Mutating a nanobody against BioV

The target is the pimelyl-ACP methyl ester esterase BioV from an unclassified Helicobacter: MHFSGFCFQGEEDLFSRFSHKSTYDVSGFSYGAQKACEEVVNRLNKSHRVHKLILYSPAFFQDKTEAYKRLQLSLFKKNKETYMQNFLKQIGINEENKRYFKEGNFNDLEDLLSYNWDADKLEFIVKKGVCIEVFLGECDEIIDAEIAKDFFASVAIVYFIRGANHCLINDTYHKNKKLNL

The starting nanobody, numbered sequentially along its chain, is: QVQLVESGGGLVQAGGSLRLSCAASGRTSSIITVGWFRQAPGKEREFVAAIRMGDDGTYYADSVKGRFTISRDNAKNTVYLQMNSLKPEDTAVYYCAADVATVKGPNQPEIDRYWGQGTQVTVSS

Here is the predicted structure of the unmutated complex.
């Protein structure tokens, strides 16, 4: 089962190369990572089997101020078209992934900005035998990937992908760094 | 440190076949995934296929499913891309890429990507 990101639908195939997924695995991208976490908790409370929880660039905004969150909501309400154009550029929309685009709504944006990742909830998931995998892009312009990495590292295997954006894409030309130069 | 060398590109008629090779050297035991990407003139680089080390997982872009096959030969540290039923739209420079994991702390693998120089594939109509 996969939960789609804000303004996305059907995008799972973009991420399938990052983690092997079986029938007992739950995944989510961005906003969908929050939903995937809540789904896993619900399944575990019903004594259903879950093997992995897979989080692709989880929407993580608890490091942001309330002023930041209010500004995002205000900009979305004031000019949705411009807000969406900037959002799509910042997540790394390209020719491959634009076909998964779905118009977002205010309630989803409000929900994703206000969601709080709870370390105790994640520890409950792990104690039930679920493996948590997190994939983060170093150059993510939507979330602070370093702060998210530090938060998830106590409960998950955190794959930090150098040069990658919010969509976990690093396919643009990237000059290989030379050692000590 | 990982170095990648592509080979097998060339000119081929539409409907024809080519096999690309990606030979890896250096710290190859740290490679977790090898992928093929392509870039046509004036377009962004795009994903073609990938193979994950250790679990035999293969992944393809929709545009190449059923026509292209990725495989590996661990004894030679080489990954192959068999390209069948080639179309003029497949014309591009094909790049091999390797995702390399480095452990920076407990449960914190850091993934760095290394690129080959590319090999030209031209499909004439």
């Amino acid at each position: 089962m996969h939960f789609s990101g804000f303004c996305f639908q059907g995008e799972e195939d973009l991420f399938s190369r990052f983690s092997h997924k079986s029938t007992y695995d739950v995944s989510g991208f961005s906003y969908g990572a929050q939903k995937a976490c809540e789904e896993v908790v619900n399944r575990l409370n019903k004594s259903h089997r879950v093997h992995k929880l897979i989080l692709y660039s989880p929407a993580f905004f608890q490091d942001k101020t309330e002023a930041y969150k209010r500004l995002q909501l205000s900009l979305f309400k004031k000019n949705k078209e411009t807000y969406m154009q900037n959002f799509l550029k910042q997540i790394g929309i390209n020719e491959e992934n634009k076909r998964y685009f779905k118009e977002g709504n205010f309630n989803d944006l409000e929900d994703l900005l206000s969601y709080n990742w709870d370390a105790d909830k994640l520890e409950f998931i792990v104690k039930k035998g679920v493996c948590i995998e997190v994939f983060l892009g170093e150059c993510d312009e939507i979330i602070d990937a370093e702060i998210a990495k530090d938060f998830f590292a106590s409960v998950a295997i955190v794959y930090f992908i150098r040069g990658a954006n919010h969509c976990l894409i690093n396919d643009t030309y990237h000059k290989n760094k030379k050692l000590n130069l | 440190q990982v170095q990648l060398v592509e080979s097998g590109g060339g000119l081929v008629q539409a409907g024809g076949s080519l096999r690309l090779s990606c030979a890896a050297s250096g710290r190859t035991s740290s490679i977790i995934t090898v992928g093929w990407f392509r870039q046509a003139p004036g377009k962004e680089r795009e994903f073609v296929a990938a193979i994950r080390m250790g679990d035999d997982g293969t992944y393809y872009a929709d545009s190449v499913k059923g026509r292209f096959t990725i495989s590996r030969d661990n004894a030679k540290n080489t990954v192959y891309l068999q390209m069948n039923s080639l179309k003029p739209e497949d014309t591009a420079v094909y790049y091999c890429a390797a995702d390399v994991a480095t452990v920076k702390g407990p449960n914190q693998p850091e993934i760095d990507r290394y690129w080959g120089q590319g090999t030209q594939v031209t499909v004439s109509s």

All structures and binding effects described here come from computation, not experiment.

True or false: G54R strengthens binding to the target. False; predicted binding is essentially unchanged. The binder's Gly54, in CDR2, has no lasting contact, and arginine puts a positive charge near the target's Lys52. The binder's Arg52 gains a hydrogen bond to target His20, which may offset that repulsion. The starting sequence remains the working design.

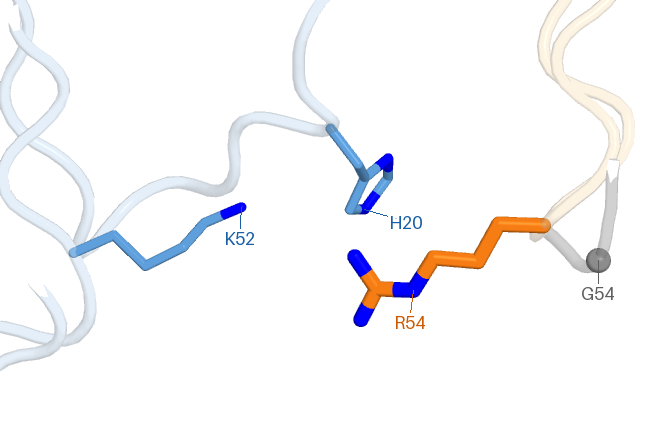
G54R near target His20 and Lys52, with the old side chain gray, the new one orange and target residues blue. Dashes in these pictures mark polar contacts in a single prediction; a bond that most other predictions lack is treated as absent in the text.

Does N107Y make this nanobody a better binder? No, it is predicted to be a far worse one. Asn107, in CDR3, rests against the target's Ile157 and forms a backbone hydrogen bond with its Val158. The mutant cannot be placed reliably, so its contacts are unknown, but a large ring may not fit this close to the target's strand. The mutation is dropped.

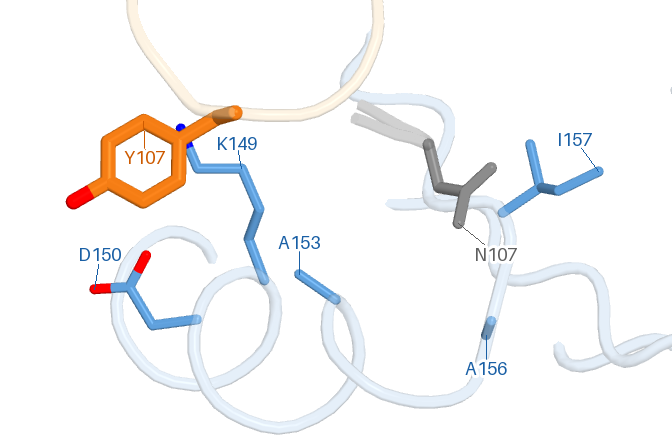
N107Y laid onto the earlier design's pose, with target Lys149, Asp150, Ala153, Ala156 and Ile157.

How does the G57S mutant compare with the working design in affinity? In the prediction, it matches it closely. Neither glycine nor serine at this CDR2 position keeps in contact with the target, so the added hydroxyl has no evident partner there. Gly57 stays.

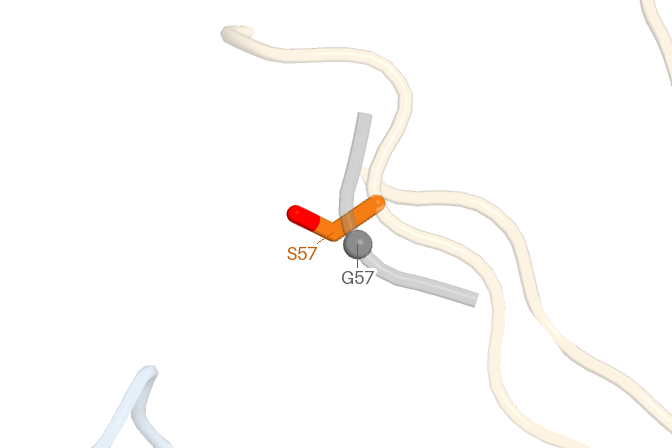
G57S, with no target residue close enough to draw.

Is the D112E mutant a weaker or stronger partner for the target? Stronger, the model suggests. Both acids at this CDR3 position lie against the target's Arg162 and form a salt bridge with it. The contacts alone do not explain the gain, though glutamate's extra methylene may let the charges meet with less strain. This mutant becomes the working design.

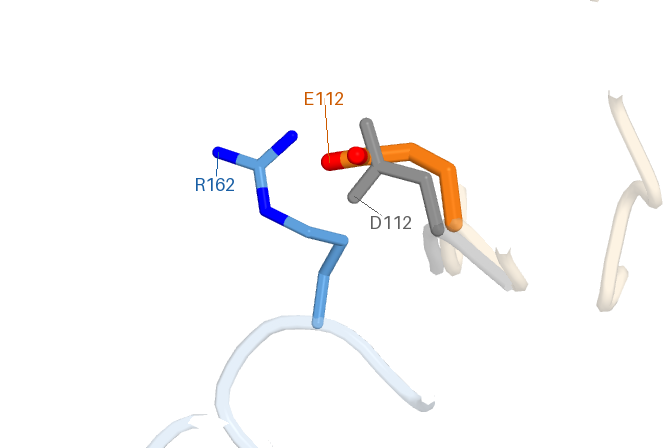
D112E beside target Arg162.

True or false: Y114L tightens binding. False; computed binding gets much weaker. Neither tyrosine nor leucine at this CDR3 position holds a contact with the target, so the interface offers no direct explanation. Perhaps Tyr114 supports the shape of the binder's own loop. It is retained.

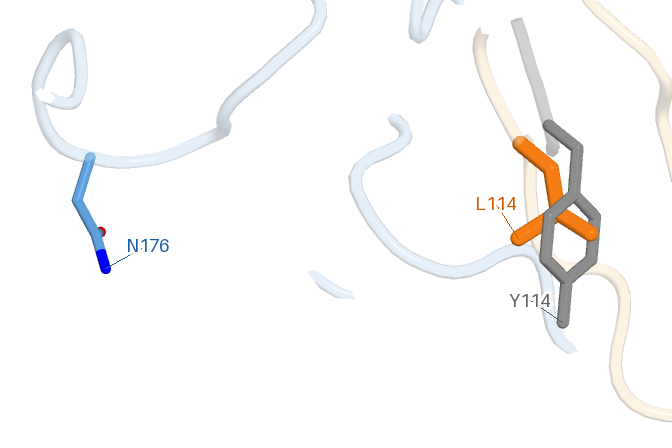
Y114L near target Asn176.

Does M53L+N107G+R113E make a better binder? No, a much worse one is expected. Met53, in CDR2, has no stable contact, but Asn107 adjoins the target's strand and Arg113, in CDR3, hydrogen-bonds to target Asn170. No dependable pose emerges for the mutant. Glycine could loosen the loop, and glutamate could be repelled by target Asp171, but the mutations cannot be judged separately. None is kept.

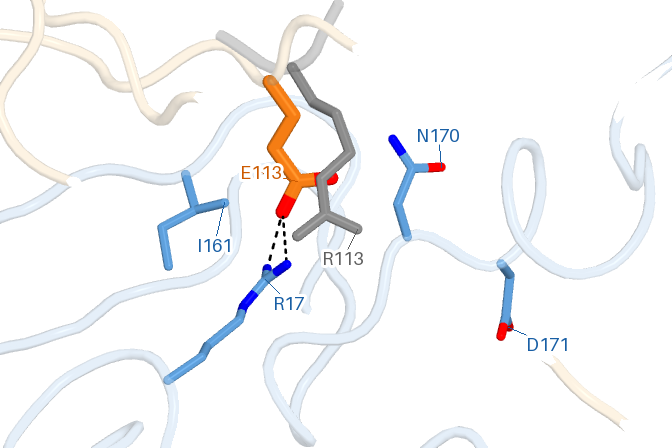
R113E with target Arg17, Ile161, Asn170 and Asp171.

Where does the P109I mutant stand against the working design? Its predicted affinity is higher. Pro109, in CDR3, lies along the target's Ile157, Val158 and Tyr159, with a backbone hydrogen bond to Phe160. Isoleucine keeps that bond and the Tyr159 contact, and adds a backbone bond to Val158. It has the amide hydrogen that proline lacks and suits an extended chain, which probably improves strand pairing. The binder's Asn107 also trades target Ile157 for Ala156 and a hydrogen bond to the Ala153 backbone. P109I joins D112E in the working design.

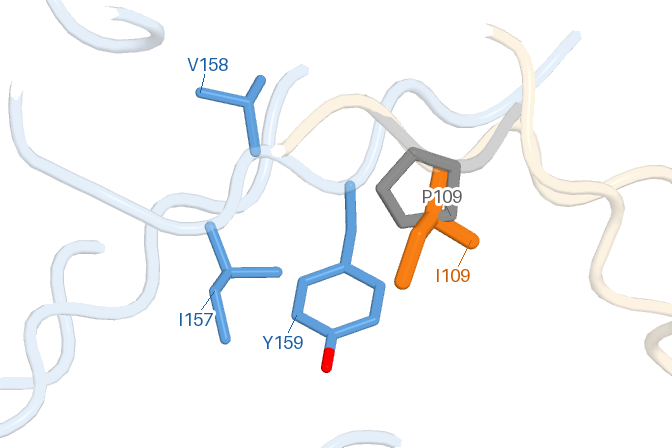
P109I alongside target Ile157, Val158 and Tyr159.

Is the P106A mutant a weaker or stronger partner? Apparently neither, by the prediction. Proline and alanine at this CDR3 position both merely graze the target's Ala153. Unlike position 109, this one makes no backbone bond to the target, so removing the ring seems to offer little. Pro106 stays.

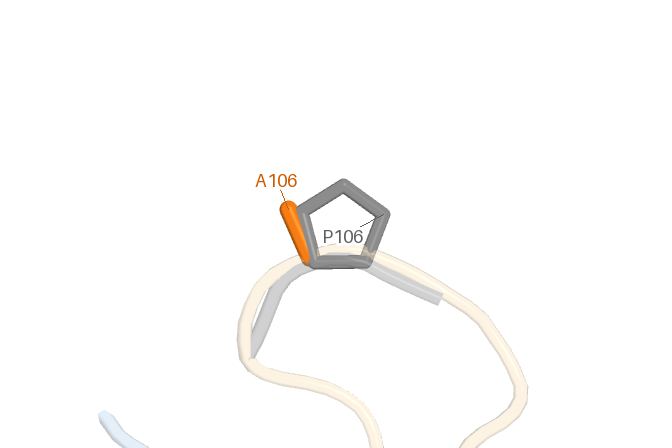
P106A, with no target residue within drawing range.

True or false: D55E strengthens binding. False; modelled binding hardly moves. Asp55, in CDR2, only brushes the target's His20, and glutamate has no persistent contact. The same lengthening helps at position 112, but here there is no salt bridge to refine. The working design is unchanged.

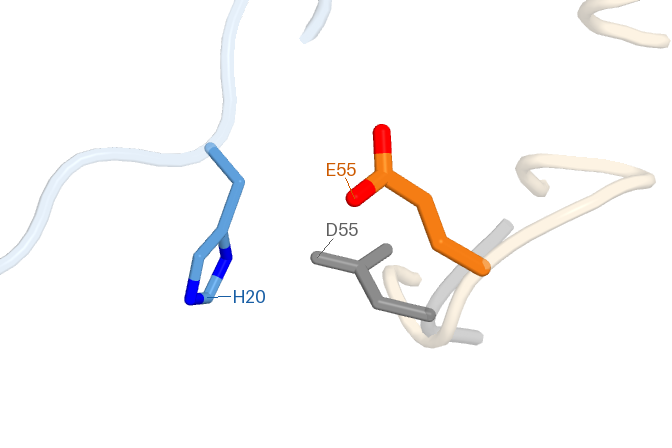
D55E near target His20.

Does I109E make a better binder? No, the prediction is for a worse one. Glutamate preserves the backbone bonds to the target's Val158 and Phe160 and still touches Tyr159, so the side chain's character probably matters too. A charge is costly to shield from water on this hydrophobic patch, and glutamate favors strands less than isoleucine does. Ile109 is retained.

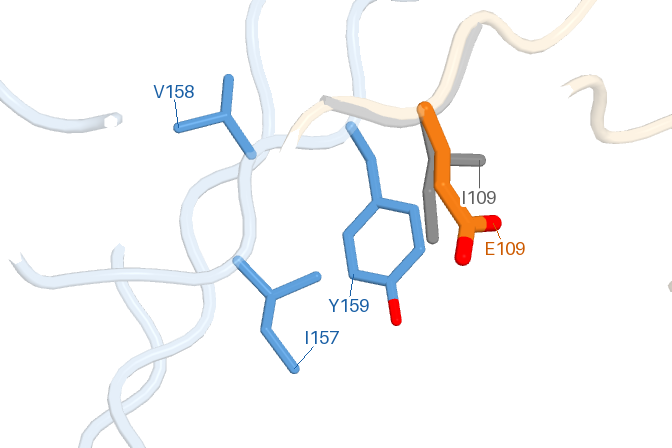
I109E alongside target Ile157, Val158 and Tyr159.

How does the R113Q mutant compare with the working design in affinity? The two are computed to be about equal. The binder's Arg113 leans on target Asn170 but sits near the like-charged target Arg17, while glutamine touches both only lightly. Lost packing and relieved repulsion may cancel. Arg113 stays.

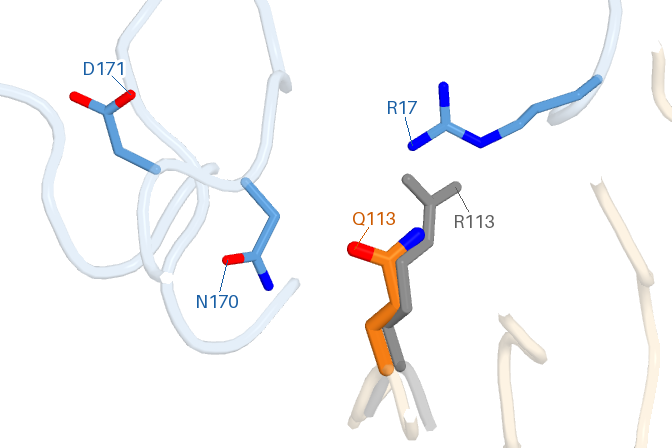
R113Q with target Arg17, Asn170 and Asp171.

Is the R52F+R113S+Y114W mutant a weaker or stronger partner? Weaker, it appears from the model. In CDR2, Arg52 contacts the target's Arg17 and Ser19, and phenylalanine extends this to Phe18 and His20. Serine at 113 largely gives up target Asn170, while Trp114, like tyrosine, finds no steady partner. The binder's Glu112 also loses its salt bridge to target Arg162, a plausible cost that cannot be traced to any one mutation. All are discarded.

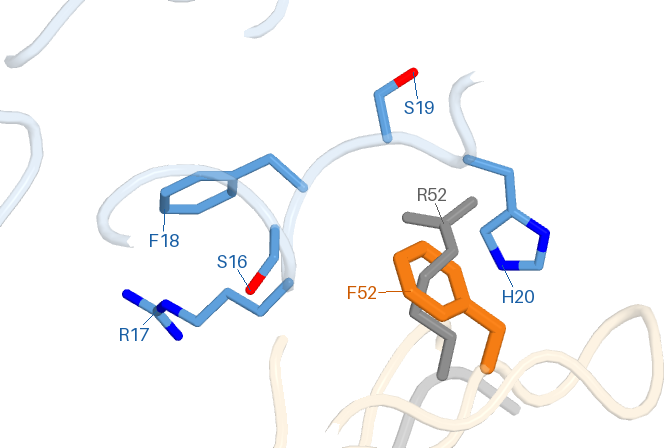
R52F with the target stretch from Ser16 to His20.

True or false: T33S+G54R+I111V strengthens binding. True, predicted binding improves. In CDR1, Thr33 touches the target's Arg17 and hydrogen-bonds to its backbone, whereas serine only skims it. Arg54 again approaches target Lys52. In CDR3, valine preserves isoleucine's packing against target Tyr159 and Ile161 and its backbone bonds to Phe160 and Arg162. Elsewhere, the binder's Arg52 gains hydrogen bonds to target Ser19 and His20, and Ile109 gains contact with target Ile157, hinting at a better overall fit. G54R alone made little difference earlier, and the other two are not isolated, so the credit is shared. All three enter the working design.

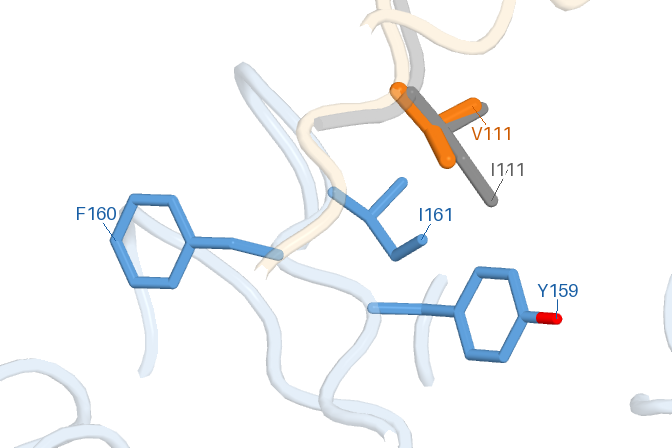
I111V against target Tyr159, Phe160 and Ile161.

Does R52Y+Y59L+E112K make a better binder? No, its expected binding is far poorer. Tyrosine at 52 still hydrogen-bonds to the target's backbone, from Ser16 to Phe18, but lacks arginine's bonds to Ser19 and His20. Leucine at 59, in CDR2, loosens tyrosine's contact with target Ser16. Lysine at 112 forfeits glutamate's salt bridge to target Arg162, hydrogen bond to Tyr173 and contact with Lys175. Reversing the charge beside those basic residues is a likely cause, though it is not tested alone. The mutant is set aside.

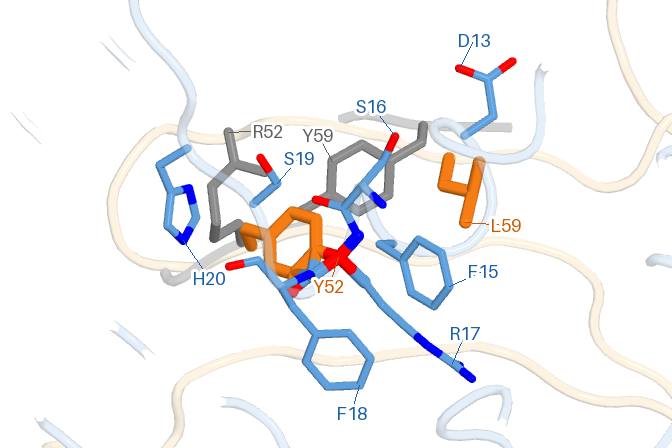
R52Y and Y59L with target Asp13 and the stretch from Phe15 to His20.

How does the I32V+N107I+R113S mutant measure up to the working design? It falls far short in predicted affinity. Ile32, in CDR1, has only a glancing contact with target Arg17. Asn107 hydrogen-bonds to the backbone of target Ala153 and Val158, and Arg113 here bonds to target Asn170 and forms a salt bridge with Asp171. The mutant's position is too uncertain to read new contacts. Every mutant replacing Asn107 fares very badly, which makes N107I a suspect, although only N107Y isolates that position. These mutations are not adopted.

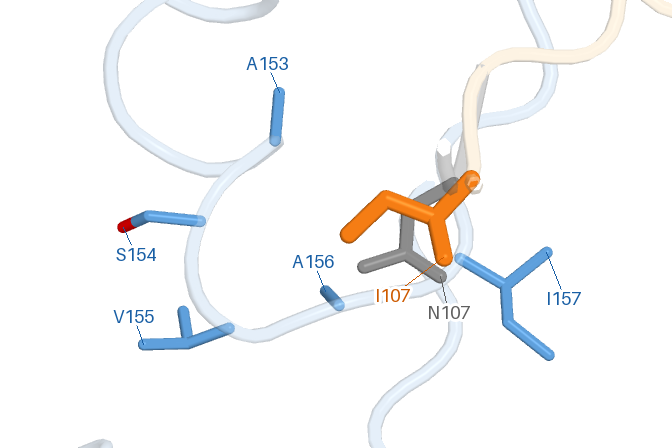
N107I with the target stretch from Ala153 to Ile157.

The best design carries T33S+G54R+P109I+I111V+D112E and is predicted to bind far better than the start, with a confidently modelled interface: QVQLVESGGGLVQAGGSLRLSCAASGRTSSIISVGWFRQAPGKEREFVAAIRMRDDGTYYADSVKGRFTISRDNAKNTVYLQMNSLKPEDTAVYYCAADVATVKGPNQIEVERYWGQGTQVTVSS

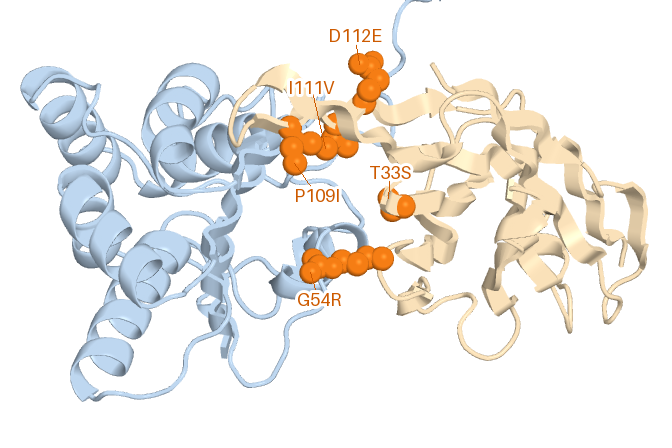
The whole final complex, with the target pale blue, the binder pale orange and side chains that differ from the start as orange spheres.

The predictions favor a CDR3 that pairs backbone to backbone with the target's strand from Val158 to Arg162. On the binder, that means a compact, polar asparagine at 107, branched hydrophobic residues at 109 and 111, and glutamate at 112 facing target Arg162. The binder's Arg52 supplies a second hold around target Ser16 to His20, while its Arg113 and framework Phe37 and Trp115 meet target Asp171. Binder positions 54, 55, 57 and 106 tolerate the substitutions tried, and 113 accepts glutamine. The models argue against bulk at 107, proline or an acid at 109 and, less directly, a positive charge at 112. They also favor keeping Tyr114, even though it has no steady contact with the target.